The target is a PqqD family protein from the TACK group of archaea, possibly a single domain of a longer chain, and the binder is a nanobody.

Target sequence: MESGEVPGPRWNEVYRKKGVEVGVDKGDFIIAVDEERAYALAPAVYYVWSMCDGETSIGKIVENIAQNIEEEIDINTLYNAVVDIIDKLVEVSLLEKVS

Starting nanobody: QVQLVESGGGLVQAGGSLRLSCAASGRISDNLLMAWFRRAPGKEREFVAAIIASTGYTYYTDSVKGRFTISRDHAKNTVSLQMNSLRPEDTAVYYCAAHEIVGIDGEASASWGQGTRVTVSA

In silico complex, binder last:
């Protein structure tokens, strides 16, 4: 990906994960959100959540996923999928926007 | 729907042990995370330990690992927290909780007990 061409305007946004990892159940990762909720995250969702460390941008997450998939993938499609995952995780208080 | 009642709190000297019990009145379904939280004076409530009802996997906050053990008794419909090697910083009100485990599109819910006080004297 050349520096002047990014898939979308949120490429440089940064998020920080919230919640406590409490285990694995039936192949899903269980995250407790403070005192209120426990969620089962499918592995792909968990990977995105786990990478949100308050310093890693959406773009870096997308690039890391693309590098770890052995098949060619449309970077725009992956970007949109990651954005959708992040928005769902923010909605349930598992992520918060940093910048 | 699940009602939770804690017991077993009290006053104990540092280095001592206590066993907290959480009795559930109602069905403990396979999709529950049973947990203990605590709130020390002047502090936010924090996670202590959890057990996944379906698998029995247990999880602990770092400060209690090796000292506390969470367990479930299916026959008595209870969850227990064995607290060993107690320290003054373990002083808190301890709460039992049941969290419904859901997908991120699901509606989460939790049930809480009223809490039991643990005081660890130096």
């Amino acid at each position: 990906m050349e520096s002047g061409e990014v898939p979308g305007p949120r490429w440089n946004e940064v998020y920080r994960k919230k919640g406590v990892e409490v285990g694995v159940d039936k192949g899903d990762f269980i995250i407790a959100v403070d005192e209120e909720r426990a969620y089962a995250l499918a592995p792909a969702v968990y990977y995105v959540w786990s990478m949100c460390d308050g310093e890693t941008s959406i773009g870096k997450i997308v690039e890391n996923i693309a590098q770890n998939i052995e098949e060619e993938i449309d970077i725009n499609t992956l970007y949109n999928a990651v954005v959708d995952i992040i928005d769902k995780l923010v909605e349930v208080s598992l992520l918060e926007k940093v910048s | 729907q699940v009602q939770l009642v804690e017991s077993g709190g009290g006053l104990v000297q540092a280095g001592g042990s206590l066993r907290l019990s959480c009795a559930a009145s109602g069905r403990i379904s396979d999709n529950l995370l049973m947990a203990w939280f605590r709130r020390a004076p002047g502090k936010e409530r924090e996670f202590v330990a959890a057990i996944i009802a379906s698998t029995g996997y247990t999880y602990y906050t770092d400060s209690v690992k090796g000292r506390f053990t969470i367990s479930r008794d299916h026959a008595k419909n209870t969850v227990s927290l064995q607290m060993n090697s107690l320290r003054p910083e373990d002083t808190a009100v301890y709460y039992c909780a049941a969290h419904e485990i859901v997908g991120i599109d699901g509606e989460a819910s939790a049930s809480w007990g009223q809490g039991t006080r643990v005081t660890v004297s130096a």

The target's site centres on strands bearing V22, D25, I30 and the stretch R37 to A40, flanked by the acidic loop residues E35 and E36 and by K88 on a helix. The structures and binding effects described here are all computed, and none is measured.

Residues are numbered sequentially along each chain, not by an antibody scheme. Each round changes the nanobody and compares it with the reference, the best design so far.

## Round 1: H99->I

In CDR3, H99 lies against the target's E35, E36 and R37 and hydrogen-bonds to the E35 backbone. The predicted effect of isoleucine is positive, and this variant becomes the reference. I99 gives up the hydrogen bond and touches target R37 and A38, suggesting that nonpolar contact with the strand is worth more here.

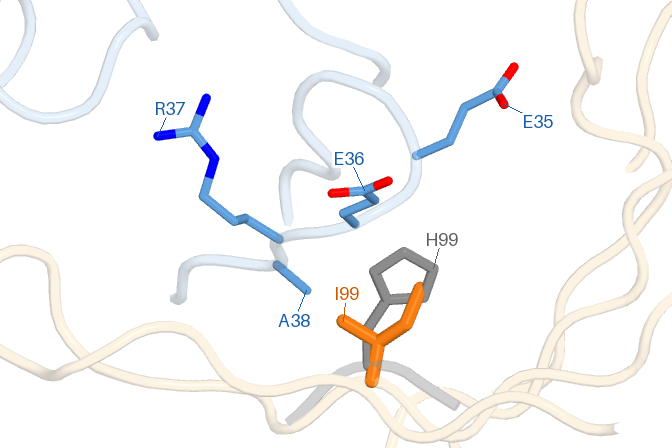
H99->I beside target E35 to A38, with the old side chain gray, the new one orange and target residues blue. The close-ups each come from a single predicted structure, whose polar contacts are dashed; some don't hold up in repeat predictions, and the text doesn't count them.

## Round 2: E100->R

The neighbouring E100 only grazes the target's A38. Arginine is predicted to be helpful and is kept. It makes no closer contact, so the benefit may come from reversing a negative charge near an acidic site.

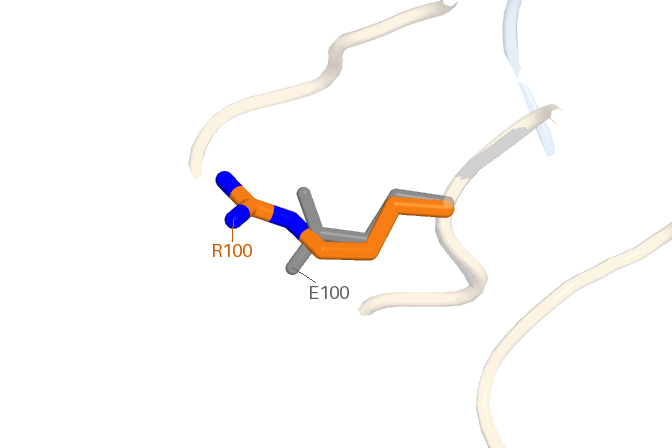
E100->R, with no target residue close enough to draw.

## Round 3: D30->Y

D30, in CDR1, has marginal contact with the target's D25. Tyrosine has a negative predicted effect, so aspartate stays. Y30 finds no steady partner, while the binder's W112 gains a hydrogen bond to the target's E35 backbone. These contacts do not explain the decline.

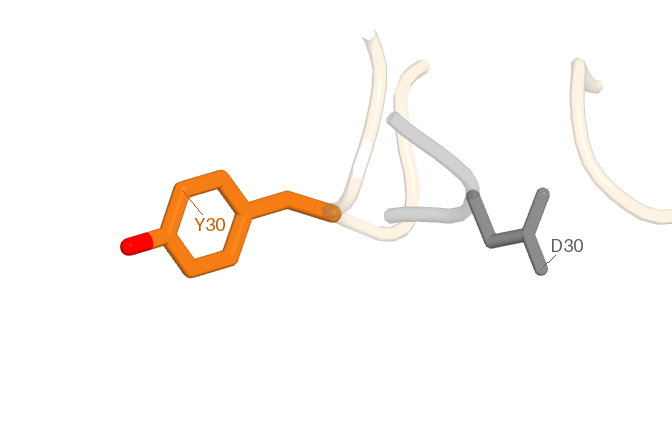
D30->Y, with the old binder laid onto the new pose and no target residue near enough to show.

## Round 4: S29->R

Also in CDR1, S29 makes no lasting contact with the target. Arginine is predicted to be harmless but no improvement, and is not retained. R29 likewise stays off the target, which probably accounts for the tolerance.

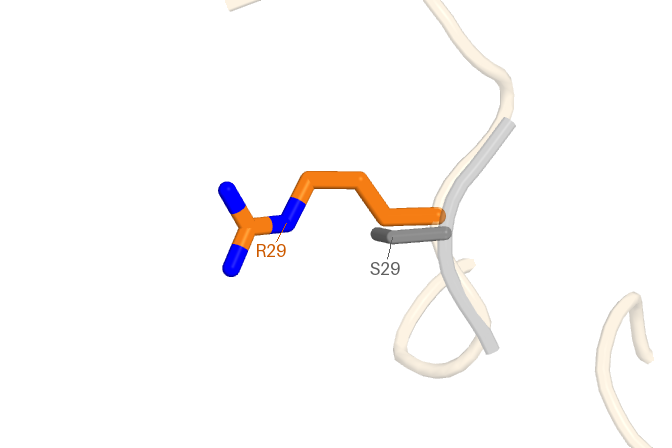
S29->R, with no target residue within drawing range.

## Round 5: A108->P

A108 in CDR3 rests against the target's R37. With proline the predicted effect is positive, giving a new reference. P108 keeps that contact, while in the binder's framework F37 reaches target D34 and F47 reaches target V20 and A32. Proline may stiffen the loop in a suitable shape.

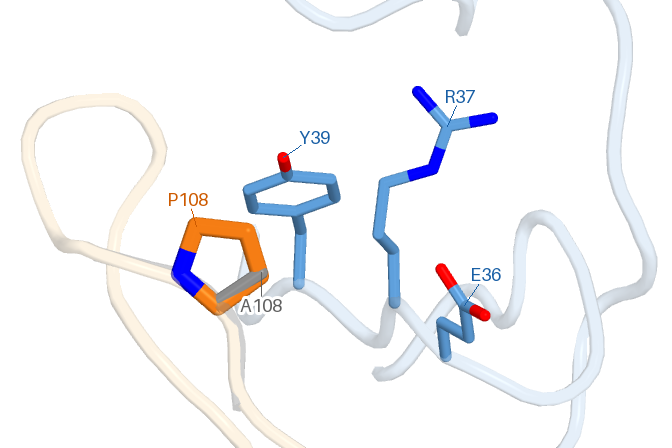
A108->P beside target E36, R37 and Y39.

## Round 6: I101->F

The CDR3 residue I101 touches the target's I30 and A40. The predicted effect of phenylalanine is neutral, and the reference stands. The ring meets target D25, I30 and A38, but the A40 contact and the framework contacts from round 5 disappear, so gains and losses may cancel.

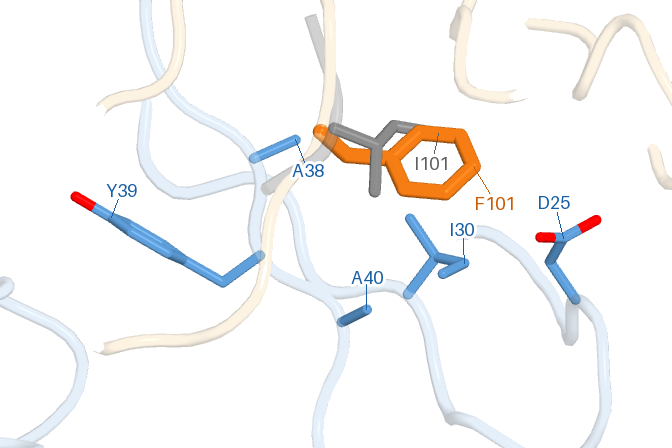
I101->F among target D25, I30 and A38 to A40.

## Round 7: I52->F

In CDR2, I52 sits against the target's V22, G23 and I30. Phenylalanine is predicted to be very harmful and is rejected. F52 keeps these partners and adds target D25, while the round 5 framework contacts are lost. The larger ring may force the binder into a poorer fit.

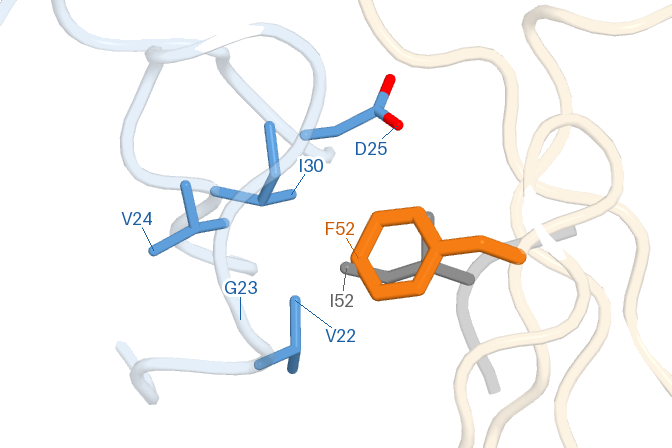
I52->F beside target V22 to D25 and I30.

## Round 8: I99->R and V102->S

In the reference, I99 contacts target E35, R37 and A38, while V102 touches target Y39 and forms backbone hydrogen bonds with A38 and A40. Together the changes have a strongly negative predicted effect, and neither is kept. R99 turns toward target E35 and E36 and bonds to the D34 backbone. S102 preserves the backbone pairing but loses Y39. Lost nonpolar contact along the strand is a plausible cause, though neither change can be singled out.

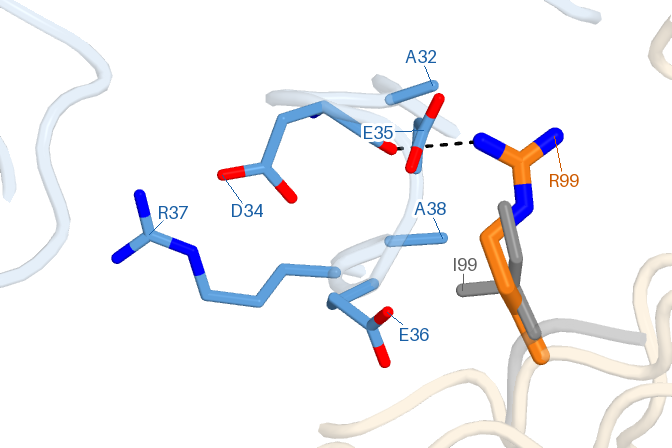
I99->R near target A32 and D34 to A38.

## Round 9: S109->H

S109 in CDR3 just brushes the target's E36. Histidine is predicted to be harmful, so serine remains. H109 is equally peripheral, and the cause is unclear. The round 5 framework contacts vanish, but they also did so in the neutral round 6.

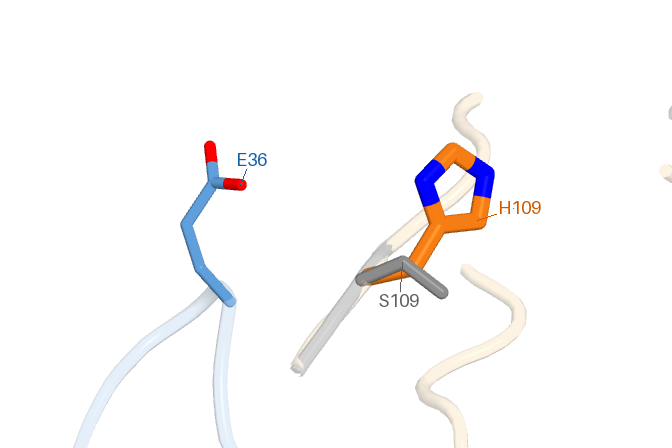
S109->H next to target E36.

## Round 10: T58->I and Y59->V

Within CDR2, T58 scarcely reaches the target's V22, whereas Y59 covers both V20 and V22. The pair's predicted effect is negative, leaving the reference in place. I58 remains marginal, and V59 loses target V20. Reduced cover of this hydrophobic patch may be responsible, but the changes are not tested separately.

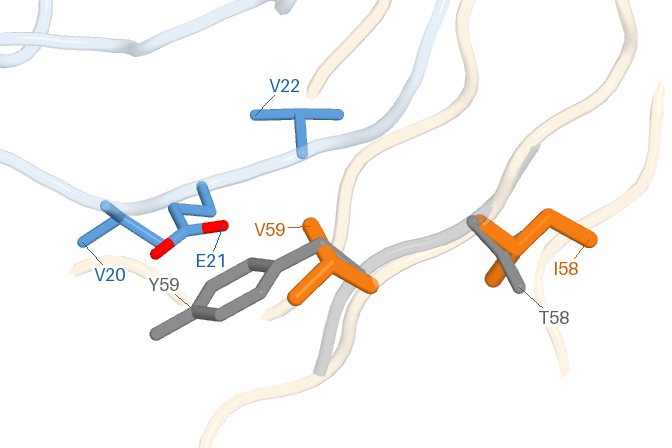
T58->I and Y59->V beside target V20, E21 and V22.

## Round 11: L33->M

From CDR1, L33 leans on the target's V22. Methionine has a strongly negative predicted effect and is dropped. M33 still touches V22, so the contacts hardly explain so large a decline. Branched leucine may simply fit better than a longer, flexible chain.

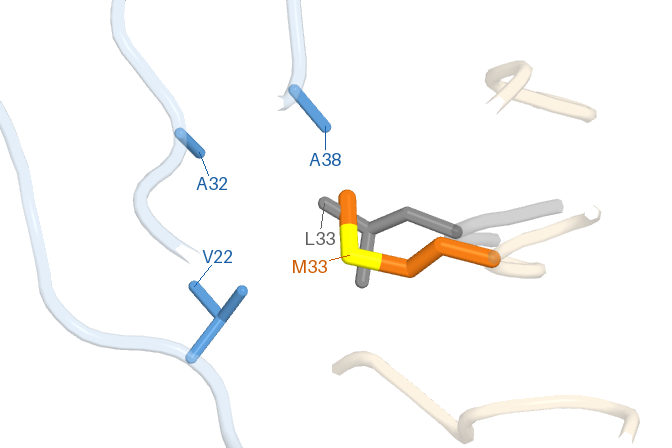
L33->M near target V22, A32 and A38.

## Round 12: Y57->W

Y57 of CDR2 lies over the target's G23 and V24. Tryptophan is predicted to be harmful, and tyrosine stays. W57 keeps G23 and hydrogen-bonds to the target's V22 backbone but leaves V24. The new bond apparently does not make up for accommodating a bulkier ring.

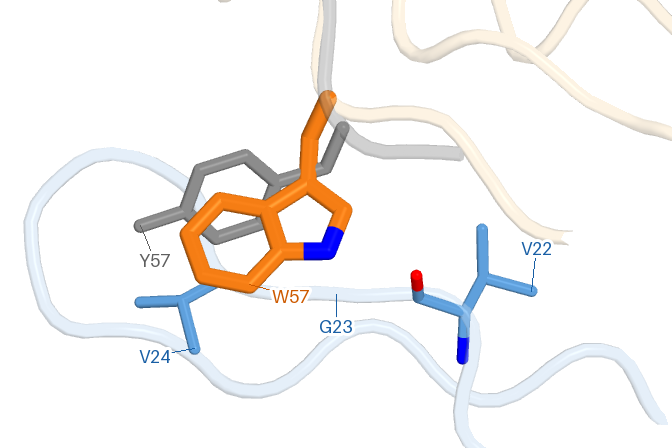
Y57->W beside target V22, G23 and V24.

## Round 13: I52->L

Leucine now replaces I52, which contacts target V22, G23 and I30. The predicted effect is strongly negative, and isoleucine is retained. L52 touches G23 and I30 but loses V22. Since both an isomer and a larger ring fare badly, this position seems to depend on shape beyond hydrophobicity alone.

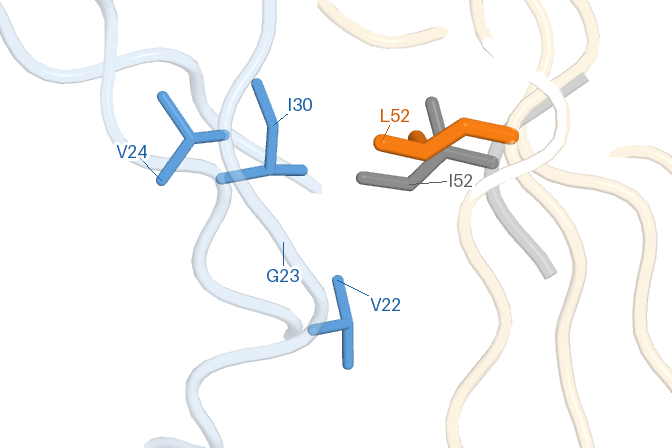
I52->L near target V22 to V24 and I30.

## Round 14: V102->M

V102 touches the target's Y39 and pairs with the backbone of A38 and A40. Methionine is predicted to be harmful and is not adopted. M102 preserves all of this and adds target R37, so lost contact is not the explanation. Valine's β-branching, absent from both methionine and serine, may favor the extended backbone needed for pairing.

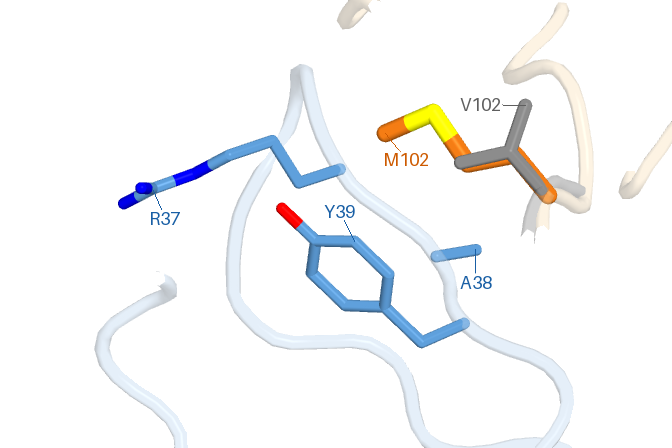
V102->M along target R37, A38 and Y39.

## Round 15: S54->R and I101->Y

S54 in CDR2 hydrogen-bonds to the target's D25, and I101 contacts target I30 and A40. The combination is predicted to be helpful, and both changes enter the reference. R54 forms a salt bridge with D25 and touches target K26, despite their like charges. Y101 hydrogen-bonds to D25 and lies against target I30, A38 and Y39. The binder's T55 also bonds to the target's V24 backbone, while the round 5 framework contacts lapse. Engaging D25 from both loops may explain the gain, although the credit cannot be divided.

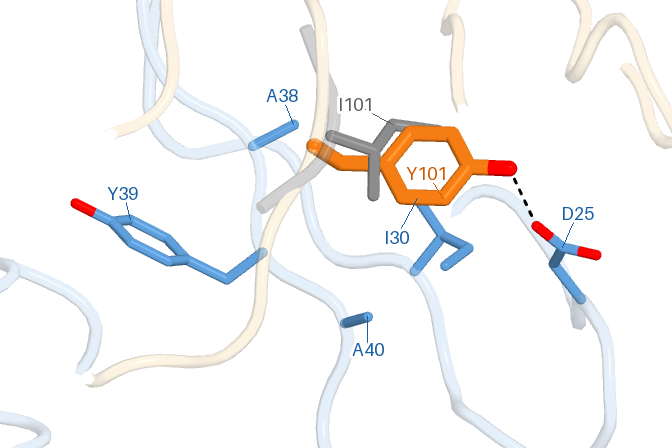
I101->Y among target D25, I30 and A38 to A40.

## Round 16: Y101->T

Y101 spans the target's D25, I30, A38 and Y39. For threonine the predicted effect is negative, so tyrosine remains. T101 retains I30 and A38 but loses Y39 and the bond to D25, suggesting that tyrosine's reach matters in this background.

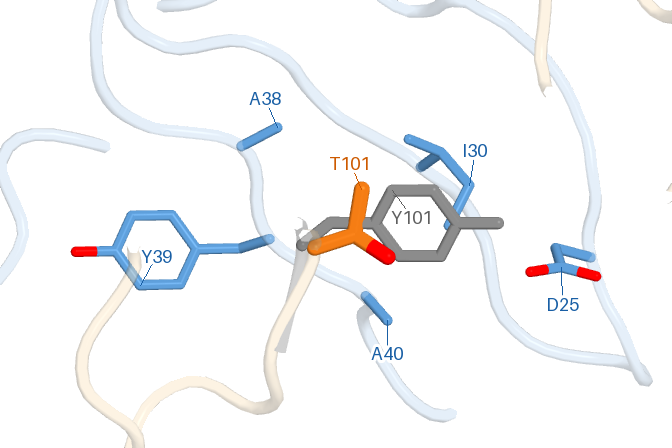
Y101->T with target D25, I30 and A38 to A40.

## Round 17: P108->E

P108 now rests on the target's R37 and Y39. Glutamate is predicted to be harmful and is discarded. E108 keeps both contacts and even hydrogen-bonds to Y39. A looser loop, or added negative charge near an acidic site, could outweigh that bond.

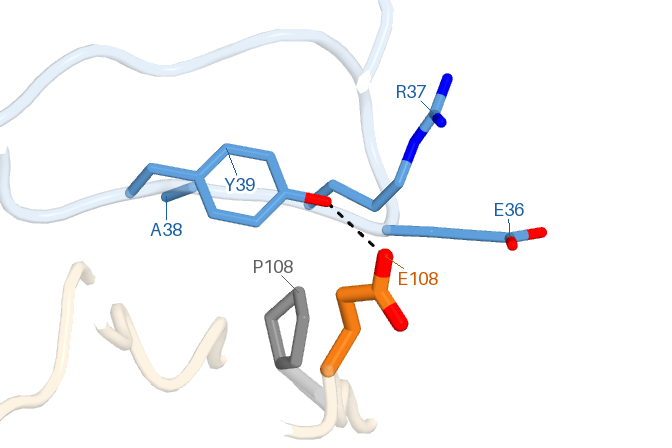
P108->E beside target E36 to Y39.

## Round 18: R54->K and Y101->I

R54 and Y101 both engage the target's D25, through a salt bridge and a hydrogen bond respectively. Changing them together has a strongly negative predicted effect, and the reference holds. K54 keeps the salt bridge, but I101 returns to target I30 and A40, and the binder's T55 loses its bond to target V24. A salt bridge alone appears unable to replace the wider network.

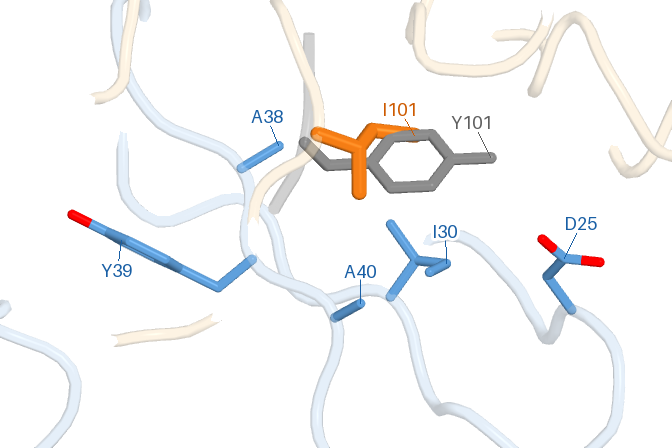
Y101->I near target D25, I30 and A38 to A40.

## Round 19: V102->K and A110->V

V102 contacts the target's Y39 alongside its backbone pairing, and A110 touches target E36. The two changes are predicted to be harmless overall, with no gain, and are not carried forward. K102 keeps the pairing but loses Y39, while V110 still meets E36. Valine at 102 thus seems replaceable in this combination, perhaps because lysine's charge suits the acidic target or because V110 compensates.

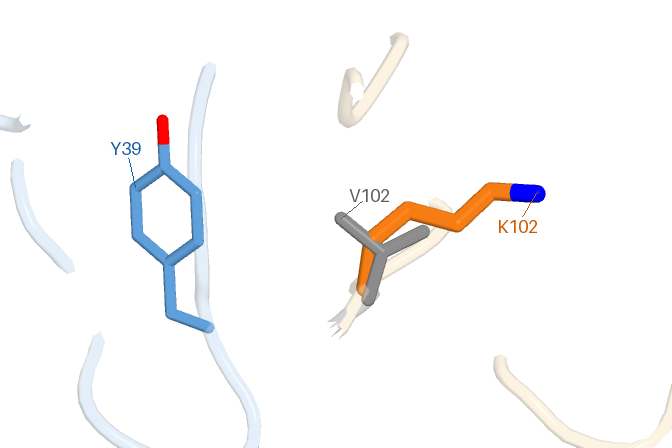
V102->K next to target Y39.

## What the predictions favor

The best design is the reference from round 15, which carries S54->R, H99->I, E100->R, I101->Y and A108->P. Its predicted binding is far better than that of the starting nanobody.

Final sequence: QVQLVESGGGLVQAGGSLRLSCAASGRISDNLLMAWFRRAPGKEREFVAAIIARTGYTYYTDSVKGRFTISRDHAKNTVSLQMNSLRPEDTAVYYCAAIRYVGIDGEPSASWGQGTRVTVSA

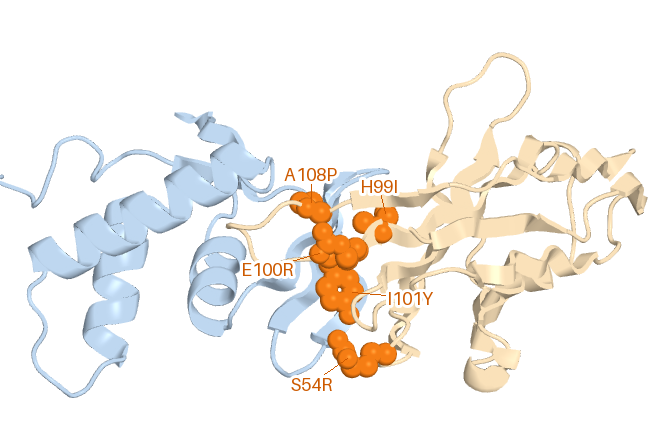
The final complex, with the target pale blue, the binder pale orange and side chains that differ from the start as orange spheres.

The predictions favor a CDR3 that pairs its backbone with the target's A38 and A40 through position 102, where valine does better than methionine. Around it they prefer nonpolar isoleucine at 99, arginine over glutamate at 100, and rigid proline at 108. The target's D25 is best served by the binder's R54 and Y101 together, which combine a positive charge with a long, hydrogen-bonding aromatic side chain.

The target's nonpolar surface around V22 and I30 calls for closely fitting branched side chains, the binder's L33 and I52, flanked by Y57 and Y59. Salt bridges from binder R45 to target E35 and from binder D105 to target K88 complete the modelled interface, though neither is tested directly. The predictions argue against reshaping positions 33 and 52, enlarging 57 or shortening Y101, and against assuming that an extra contact or hydrogen bond makes a better design.